# Design review: a nanobody against ribosomal protein L11 methyltransferase

The target is a ribosomal protein L11 methyltransferase from a termite gut metagenome, possibly just one domain of it. The site is an exposed stretch of β-strand, with a neighboring strand, a helix and adjoining loops.

Target sequence: MNYLEFTFHTIPSTEIIHDVLSAVLGEVGFDSFMEHECGIKGYIPKEAFNKEAMEEALRDFPLDDVRISYIWQEAEDKDWNEEWEKNRQ

Starting nanobody (VHH), 116 residues: EVKLVESGGGLVQPGGSLRLSCAASGSILPLLTMGWYRQTPGKQRDLVADINIIGGTLYGDSVKGRFTISRDNTKNTVYLQMNSLKPEDTAVYYCYGRFWISETYWGQGTQVTVSS

Computed backbone of the complex, before any changes:
């Protein structure tokens, strides 16, 4: 509940690009990453998230000819209280 | 080519409501993110709200609780319901959309004026 999960895709999709992307995102507050088909997933606490900072860092991506897209959603903690998500009545 | 066509702006009294629409057209896949920025003269564009293709939303602090963004993916259209409008909401509202961060599309803007 405290986290946003971002799913990033890159073209090209290479280990080097994904490693650089993880490093860039770490500098703007992402604290963990997972491998994902054609990209990575990244996790950031909601209170640390700053869209402007993330987007500026991505626009300044240090490798040429890399295209990046993303979506996001609220992340659920796996070890506690998925039922706390409770129905949205 | 992608074109964004905004509608729904106008003049409204404080406390009133407006609903903005923005339709994306062209032979393009659905845009991953669509939303609205607004701009007053001499200032940079500020985020109002955006929504991604799976329904995740972000709102600017000044509009939380008063504005609601939604989208219809089958029509590639985004809507902004603006309630409890204040004079401070007066601005040109720009629809935007993108798939890749580096390839943002912008509408031409629609004026919203909140004045007695």
């Amino acid at each position: 509940m405290n986290y946003l999960e971002f799913t990033f895709h890159t073209i090209p999709s290479t280990e080097i690009i994904h490693d650089v992307l993880s490093a860039v995102l770490g500098e703007v507050g992402f604290d963990s990453f997972m491998e994902h088909e054609c990209g990575i997933k990244g996790y950031i606490p909601k209170e640390a998230f700053n869209k402007e900072a993330m987007e500026e860092a991505l626009r300044d991506f240090p490798l040429d000819d890399v295209r990046i897209s993303y979506i996001w959603q609220e992340a659920e903690d796996k070890d506690w209280n998925e039922e706390w998500e409770k129905n949205r009545q | 080519e992608v074109k964004l066509v905004e509608s729904g702006g106008g003049l409204v009294q404080p406390g009133g409501s407006l609903r903005l629409s923005c339709a994306a057209s062209g032979s393009i896949l659905p845009l991953l993110t669509m939303g609205w920025y607004r701009q007053t003269p001499g200032k940079q564009r500020d985020l109002v709200a955006d929504i991604n293709i799976i329904g995740g939303t972000l709102y600017g602090d000044s509009v939380k609780g008063r504005f609601t963004i939604s989208r219809d993916n089958t029509k590639n259209t985004v809507y902004l319901q603006m309630n409890s409008l204040k004079p401070e909401d007066t601005a040109v509202y720009y629809c935007y959309g993108r798939f890749w961060i580096s390839e943002t599309y912008w509408g031409q803007g629609t004026q919203v004026t909140v004045s007695s």

Numbering is sequential along each chain and follows no antibody scheme. All structures and binding effects described here are computed, not measured.

The central strand runs from target R67 to Q73, with I11 nearby. The helix carries K51, E55, L58 and R59, and F49 lies just before it. Every swap is in the binder, and each variant is compared with its parent, the best design up to that point.

## 1. T33I/W100Y

Binder T33, in CDR1, rests against target W72, while W100, in CDR3, covers target I11, R67, I68 and S69. Applied to the starting design, T33I/W100Y is predicted to favor binding, and it becomes the parent.

I33 reaches target Y70 as well as W72, and Y100 keeps the tryptophan's contacts. Binder R98 also no longer sits close to the like-charged target K51. Added nonpolar contact with the aromatic rings is a plausible benefit, though neither swap is tested alone.

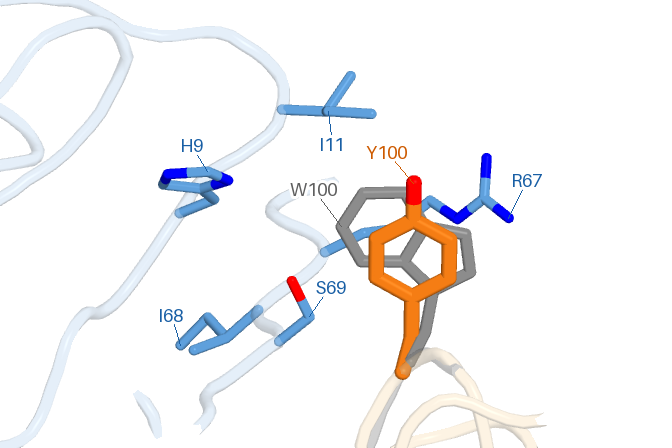
W100Y beside target H9, I11, R67, I68 and S69, with the old side chain in gray, the new one in orange and target residues in blue. The close-ups each come from a single predicted structure, whose polar contacts are dashed; the text goes by what most predictions agree on, which may be fewer bonds.

## 2. L32Y/F99L

Binder L32, in CDR1, grazes target S69 and I71, and F99, in CDR3, only brushes S69. Under this variant, the predicted interaction is strongly disfavored.

No reliable binding pose emerges. Such light contacts do not explain the loss; either residue may help shape its own loop.

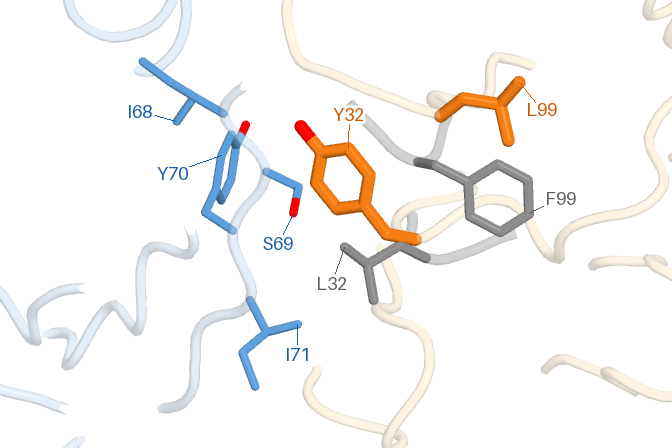
L32Y/F99L near target I68, S69, Y70 and I71.

## 3. D50S/Y96W/Y100F

Binder D50, in CDR2, forms a salt bridge with target K51 and touches W72. Y96, in CDR3, hydrogen-bonds to the same lysine, and Y100 covers target I11 and R67 to S69. With these swaps engineered in, the target is expected to find the binder a far looser partner.

The complex cannot be placed with confidence. Removing both the carboxylate and the hydroxyl that meet K51 may leave its charge poorly compensated.

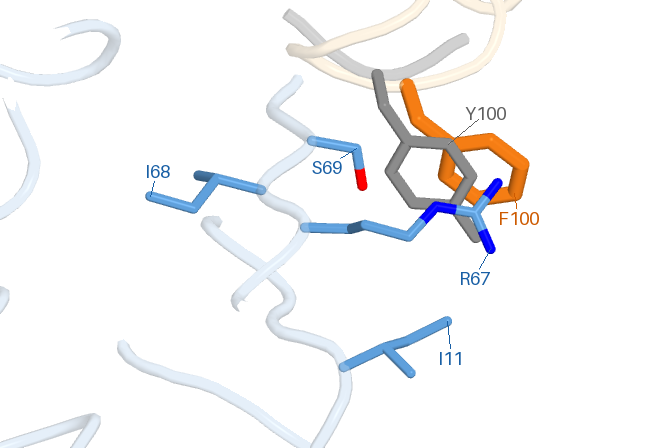
Y100F, overlaid on the parent's pose, with target I11, R67, I68 and S69.

## 4. L58M/F99G

Binder L58, in CDR2, lies against target F49 and W72, while F99 skims S69. Applied to the parent, the pair heavily disfavors modelled binding.

There is no dependable pose to inspect. Methionine keeps the hydrophobic character, whereas glycine removes a whole ring and could loosen CDR3, making it the likelier suspect.

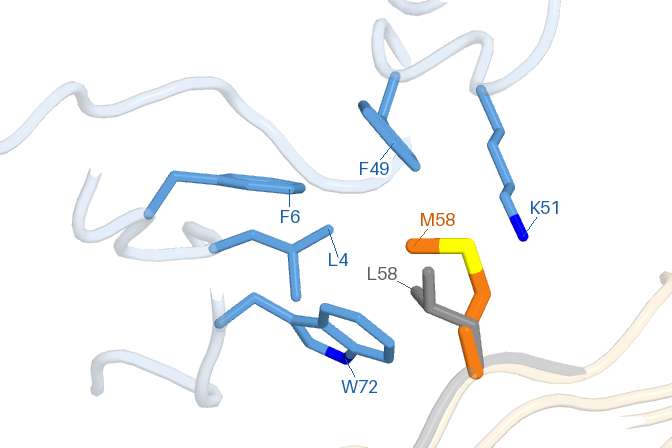
L58M, overlaid on the parent's pose, with target L4, F6, F49, K51 and W72.

## 5. D50M/L58H/Y96P

Binder D50 and Y96 both engage target K51, and binder L58 meets F49 and W72. Under this variant, interaction with the target is predicted to be much weaker.

The binding mode is unresolved. Neither methionine nor proline can replace the polar bonds to K51, and proline may also distort the strand entering CDR3.

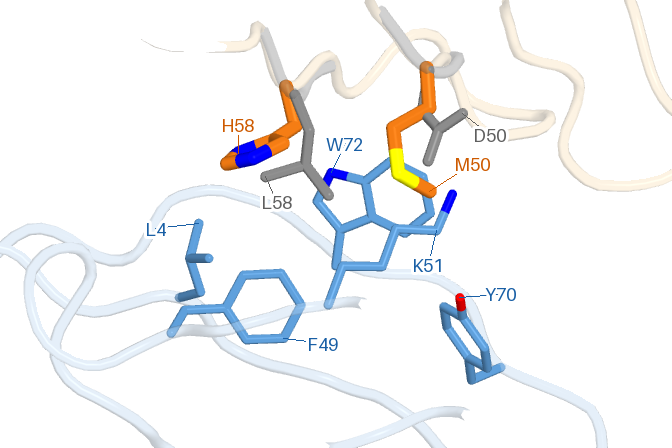
L58H/D50M, overlaid on the parent's pose, with target L4, F49, K51, Y70 and W72.

## 6. T57V/L58F

Binder T57, in CDR2, hydrogen-bonds through its backbone to target W72, and its neighbor L58 contacts F49 and W72. With T57V/L58F built in, the target is expected to find a tighter partner, and both swaps carry forward.

V57 preserves the backbone bond. F58 meets F49 and now K51 in place of W72, and its broad ring may suit the lysine's aliphatic stem. The gain comes despite lost hydrogen bonds from binder Y96 to K51 and from framework Y37 to target K51 and E52, so those appear dispensable.

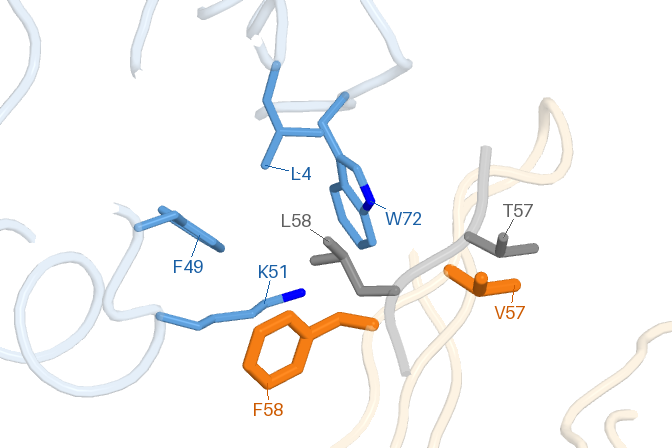
L58F/T57V beside target L4, F49, K51 and W72.

## 7. V57Y/F58E

Binder V57 supplies the backbone bond to target W72, and F58 leans on F49 and K51. Applied to the parent, V57Y/F58E disfavors predicted binding.

Y57 keeps the bond, E58 forms a salt bridge with K51, and binder Y96 regains its hydrogen bond there. However, position 58 loses F49, and framework L47 loses K51. The new polar bonds seem not to repay the lost nonpolar contact.

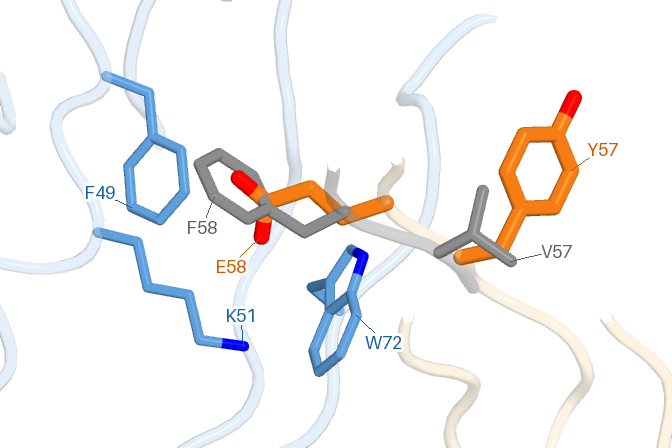
F58E/V57Y beside target F49, K51 and W72.

## 8. I33S/F58Y

Binder I33 sits against target Y70 and W72, and F58 against F49 and K51. Under this variant, the modelled interaction is sharply disfavored.

Y58 touches F49, K51 and W72 and hydrogen-bonds to the K51 backbone, but S33 makes no lasting contact. Binder D50 and V57 lose their hold on W72, N52 leaves I71, and R98 nears the positive target K51 and R59. Shrinking residue 33 may undermine the fit around W72, although the tyrosine could contribute.

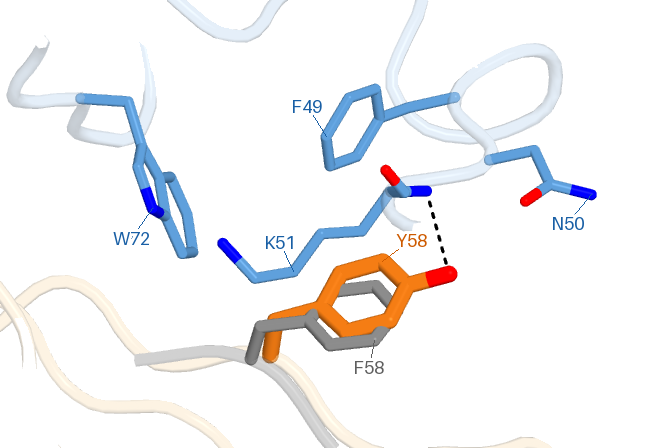
F58Y beside target F49, N50, K51 and W72.

## 9. V57P/Y100F

Binder V57 bonds to target W72 through its backbone, and Y100 spans I11 and R67 to S69. With these swaps, the target is predicted to find an essentially unchanged partner, so the parent stays.

Both positions keep their contacts. Binder F58 gains W72 and I101 gains R59, while R98 approaches that like charge. The hydroxyl at 100 looks unnecessary, which points toward the other swaps in variant 3 as the cause of its loss.

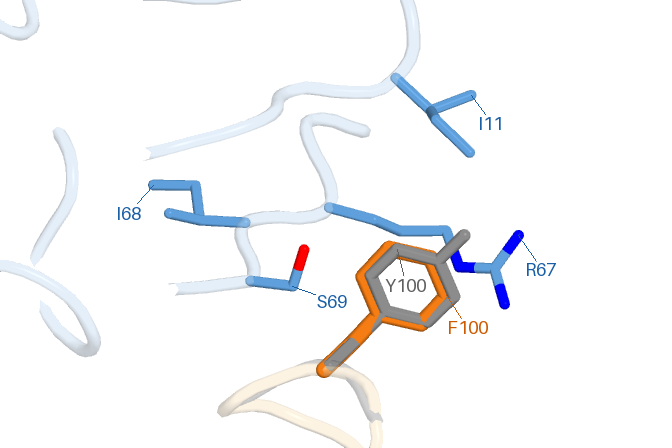
Y100F beside target I11, R67, I68 and S69.

## 10. G56N/Y100K/S102L

Binder G56, in CDR2, lightly touches target W72. In CDR3, Y100 covers the patch around I11 and R67, and S102 grazes R67. Applied to the parent, this set is computed to disfavor binding severely.

No convincing pose results. Lysine gives up the ring and would bring positive charge near R67, while replacing glycine could strain CDR2.

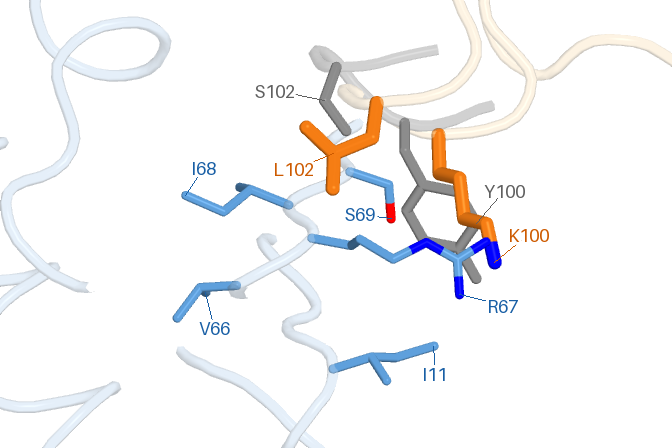
Y100K/S102L, overlaid on the parent's pose, with target I11, V66, R67, I68 and S69.

## 11. D50N/I53F/Y100K

Binder D50 pairs with target K51 and touches W72, I53 in CDR2 brushes I71, and Y100 lies over I11 and R67 to S69. Under this variant, interaction is expected to be far poorer.

The pose is again uncertain. Asparagine keeps aspartate's shape but not its charge, so the salt bridge may matter, though the recurring Y100K could equally be responsible.

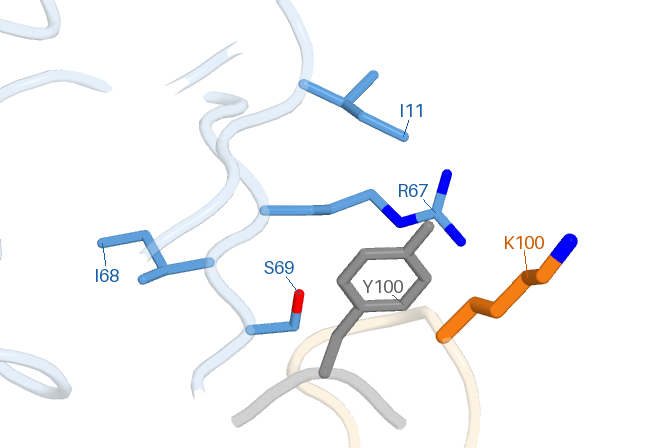
Y100K, overlaid on the parent's pose, with target I11, R67, I68 and S69.

## 12. G56K/F99L/Y100F

Binder G56 skims target W72, F99 skims I68 and S69, and Y100 sits firmly on the patch beside I11. With these swaps installed, the target is predicted to find a much looser partner.

No trustworthy complex is obtained. Since Y100F is tolerated in variant 9, suspicion falls on G56K and F99L, perhaps acting through loop shape.

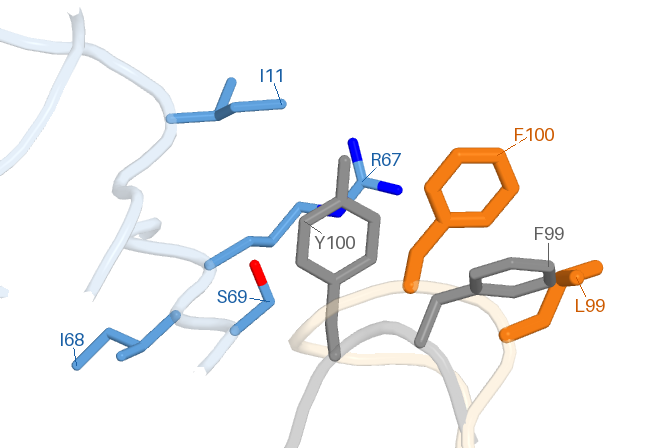
Y100F/F99L, overlaid on the parent's pose, with target I11, R67, I68 and S69.

## 13. I33P/D50T

Binder I33 and D50 both contact target W72, with I33 also meeting Y70 and D50 pairing with K51. Applied to the parent, I33P/D50T greatly disfavors computed binding.

The nanobody finds no clear placement. Threonine cannot form the salt bridge, and proline may disturb the CDR1 backbone.

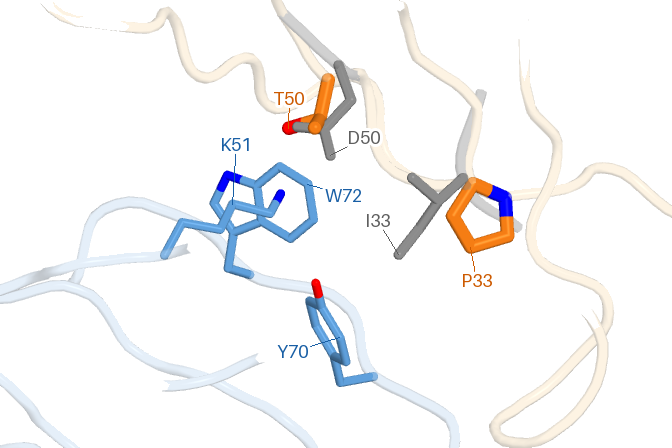
I33P/D50T, overlaid on the parent's pose, with target K51, Y70 and W72.

## 14. L32S/I101N

Binder L32 rests on target I71. I101, in CDR3, nestles against target L58, I68 and Y70 and shares a backbone hydrogen bond with I68. Under this variant, the predicted interaction is heavily disfavored.

No pose is well supported. Both swaps put polar groups against hydrophobic surfaces, where shedding water probably costs more than it returns.

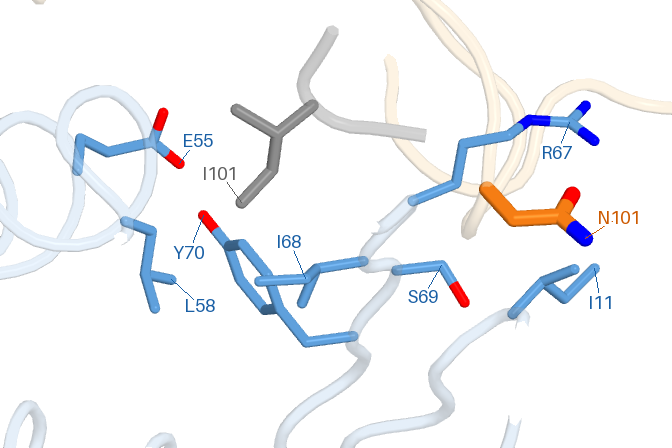
I101N, overlaid on the parent's pose, with target I11, E55, L58, R67, I68, S69 and Y70.

## 15. I54E/R98L

Binder I54, in CDR2, contacts target I71 and Q73, and R98, in CDR3, forms a salt bridge with E55. With this pair introduced, the target is expected to find a far weaker partner.

The arrangement of the complex is unclear. Glutamate would put charge against I71 and leucine cannot pair with E55, so either swap could account for the result.

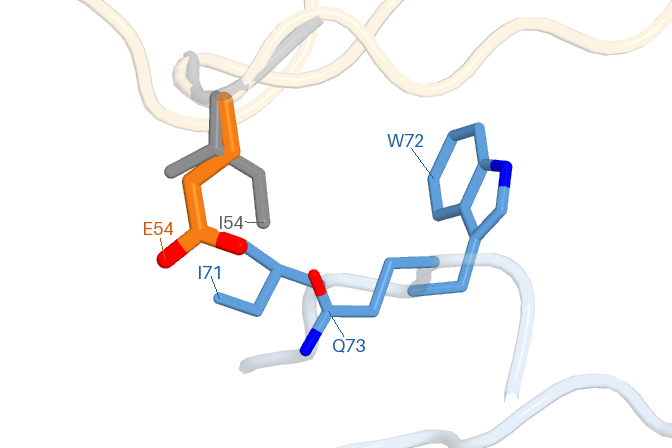
I54E, overlaid on the parent's pose, with target I71, W72 and Q73.

## 16. L32S/F58I

Binder L32 meets target I71, while F58 covers F49 and K51. Applied to the parent, L32S/F58I is predicted to disfavor binding strongly.

S32 only grazes I71, and I58 trades K51 for W72. Binder V57 loses its backbone bond, and R98 nears target R59. Hydrogen bonds from binder Y37 and Y96 to K51 return, but apparently cannot offset the smaller side chains and other changes.

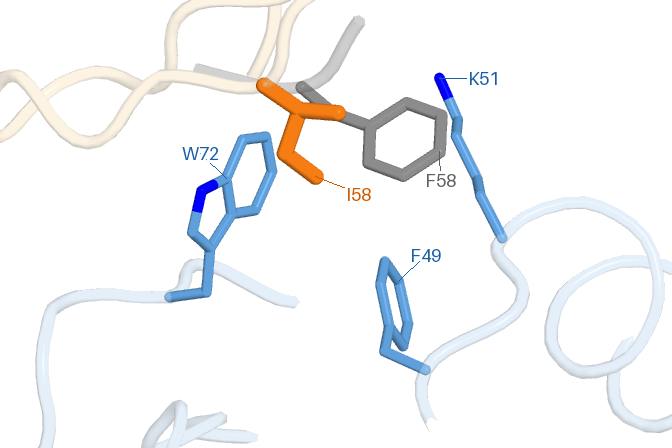
F58I beside target F49, K51 and W72.

## 17. F58W/I101V/S102Q

Binder F58 lies on target F49 and K51. I101 contacts target L58, I68 and Y70, and S102 just reaches R67. Under this variant, the predicted interaction is favored, and it becomes the parent.

W58 retains F49 and K51. V101 keeps target L58, Y70 and the backbone bond to I68, exchanging its other contact with I68 for R59. Q102 hydrogen-bonds to the backbones of target L58 and I68 and lies along R67, which binder E103 now also leans against. Glutamine's longer reach is an attractive explanation, but the swaps share the credit.

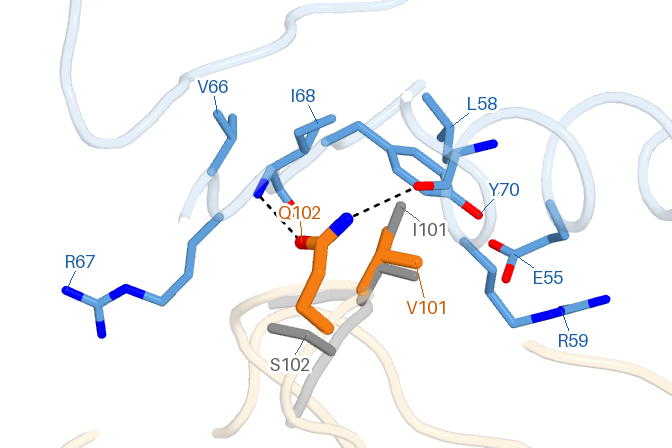
I101V/S102Q among target E55, L58, R59, V66, R67, I68 and Y70.

## 18. V57H/F99M/E103W

Binder V57 holds the backbone bond to target W72, F99 brushes I68 and S69, and E103, in CDR3, forms a salt bridge with R67. With these swaps, the target is expected to find a looser partner, so the parent stays.

H57 and M99 preserve their contacts, but W103 makes no stable one. Binder L32 also slips off I71, and Q102 loses its bond to target L58. The missing salt bridge is a likely contributor.

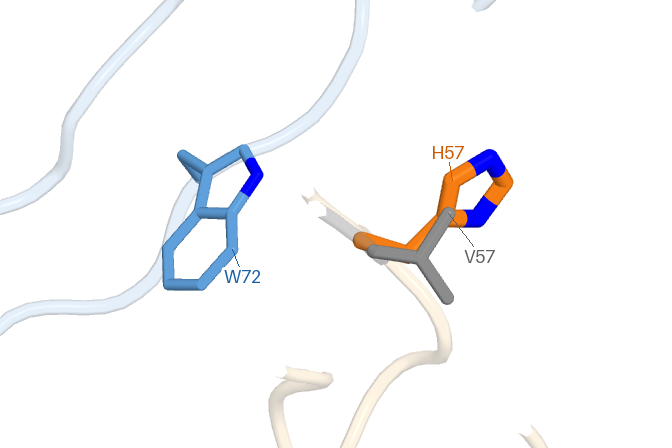
V57H beside target W72.

## The resulting design

Variant 17 is the best overall, carrying T33I/T57V/L58W/W100Y/I101V/S102Q relative to the start. Its predicted binding is far better than the starting design's, and its interface is modelled with confidence.

Final sequence: EVKLVESGGGLVQPGGSLRLSCAASGSILPLLIMGWYRQTPGKQRDLVADINIIGGVWYGDSVKGRFTISRDNTKNTVYLQMNSLKPEDTAVYYCYGRFYVQETYWGQGTQVTVSS

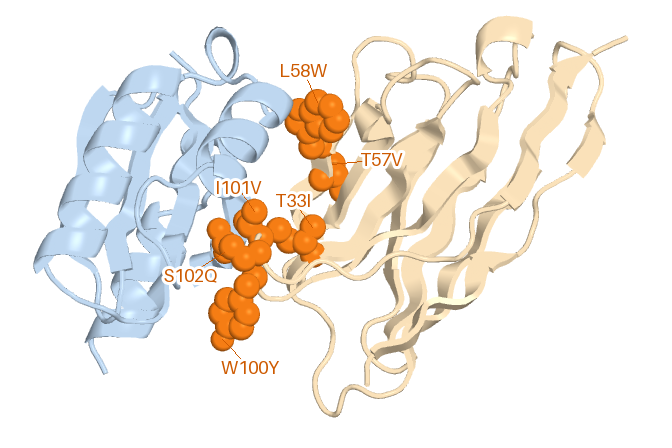
The whole final complex, with the target in pale blue, the binder in pale orange and side chains that differ from the start as orange spheres.

## What the predictions favor

The predictions favor hydrophobic cover along the target's strand: binder L32 and I54 on I71, I33 on Y70 and W72, tyrosine or phenylalanine at 100 over I11 and R67 to S69, and a branched aliphatic residue at 101 toward target L58 and Y70. At binder 58, phenylalanine or tryptophan spanning F49 and K51 features in the improved designs.

Polar anchors complete the fit. Binder D50, R98 and E103 pair with target K51, E55 and R67, respectively. N52 and the backbone at 57 hydrogen-bond to W72, the backbone at 101 bonds to I68, and Q102 reaches the target's main chain. Position 57 keeps its bond with varied side chains.

The predictions argue against small polar or charged residues at the hydrophobic positions, lysine at 100, and removing the established salt bridges. G56 and F99 are also best kept despite their light contacts, since every variant replacing them fares worse. All swaps are tested in combination, so these preferences for individual positions remain inferences.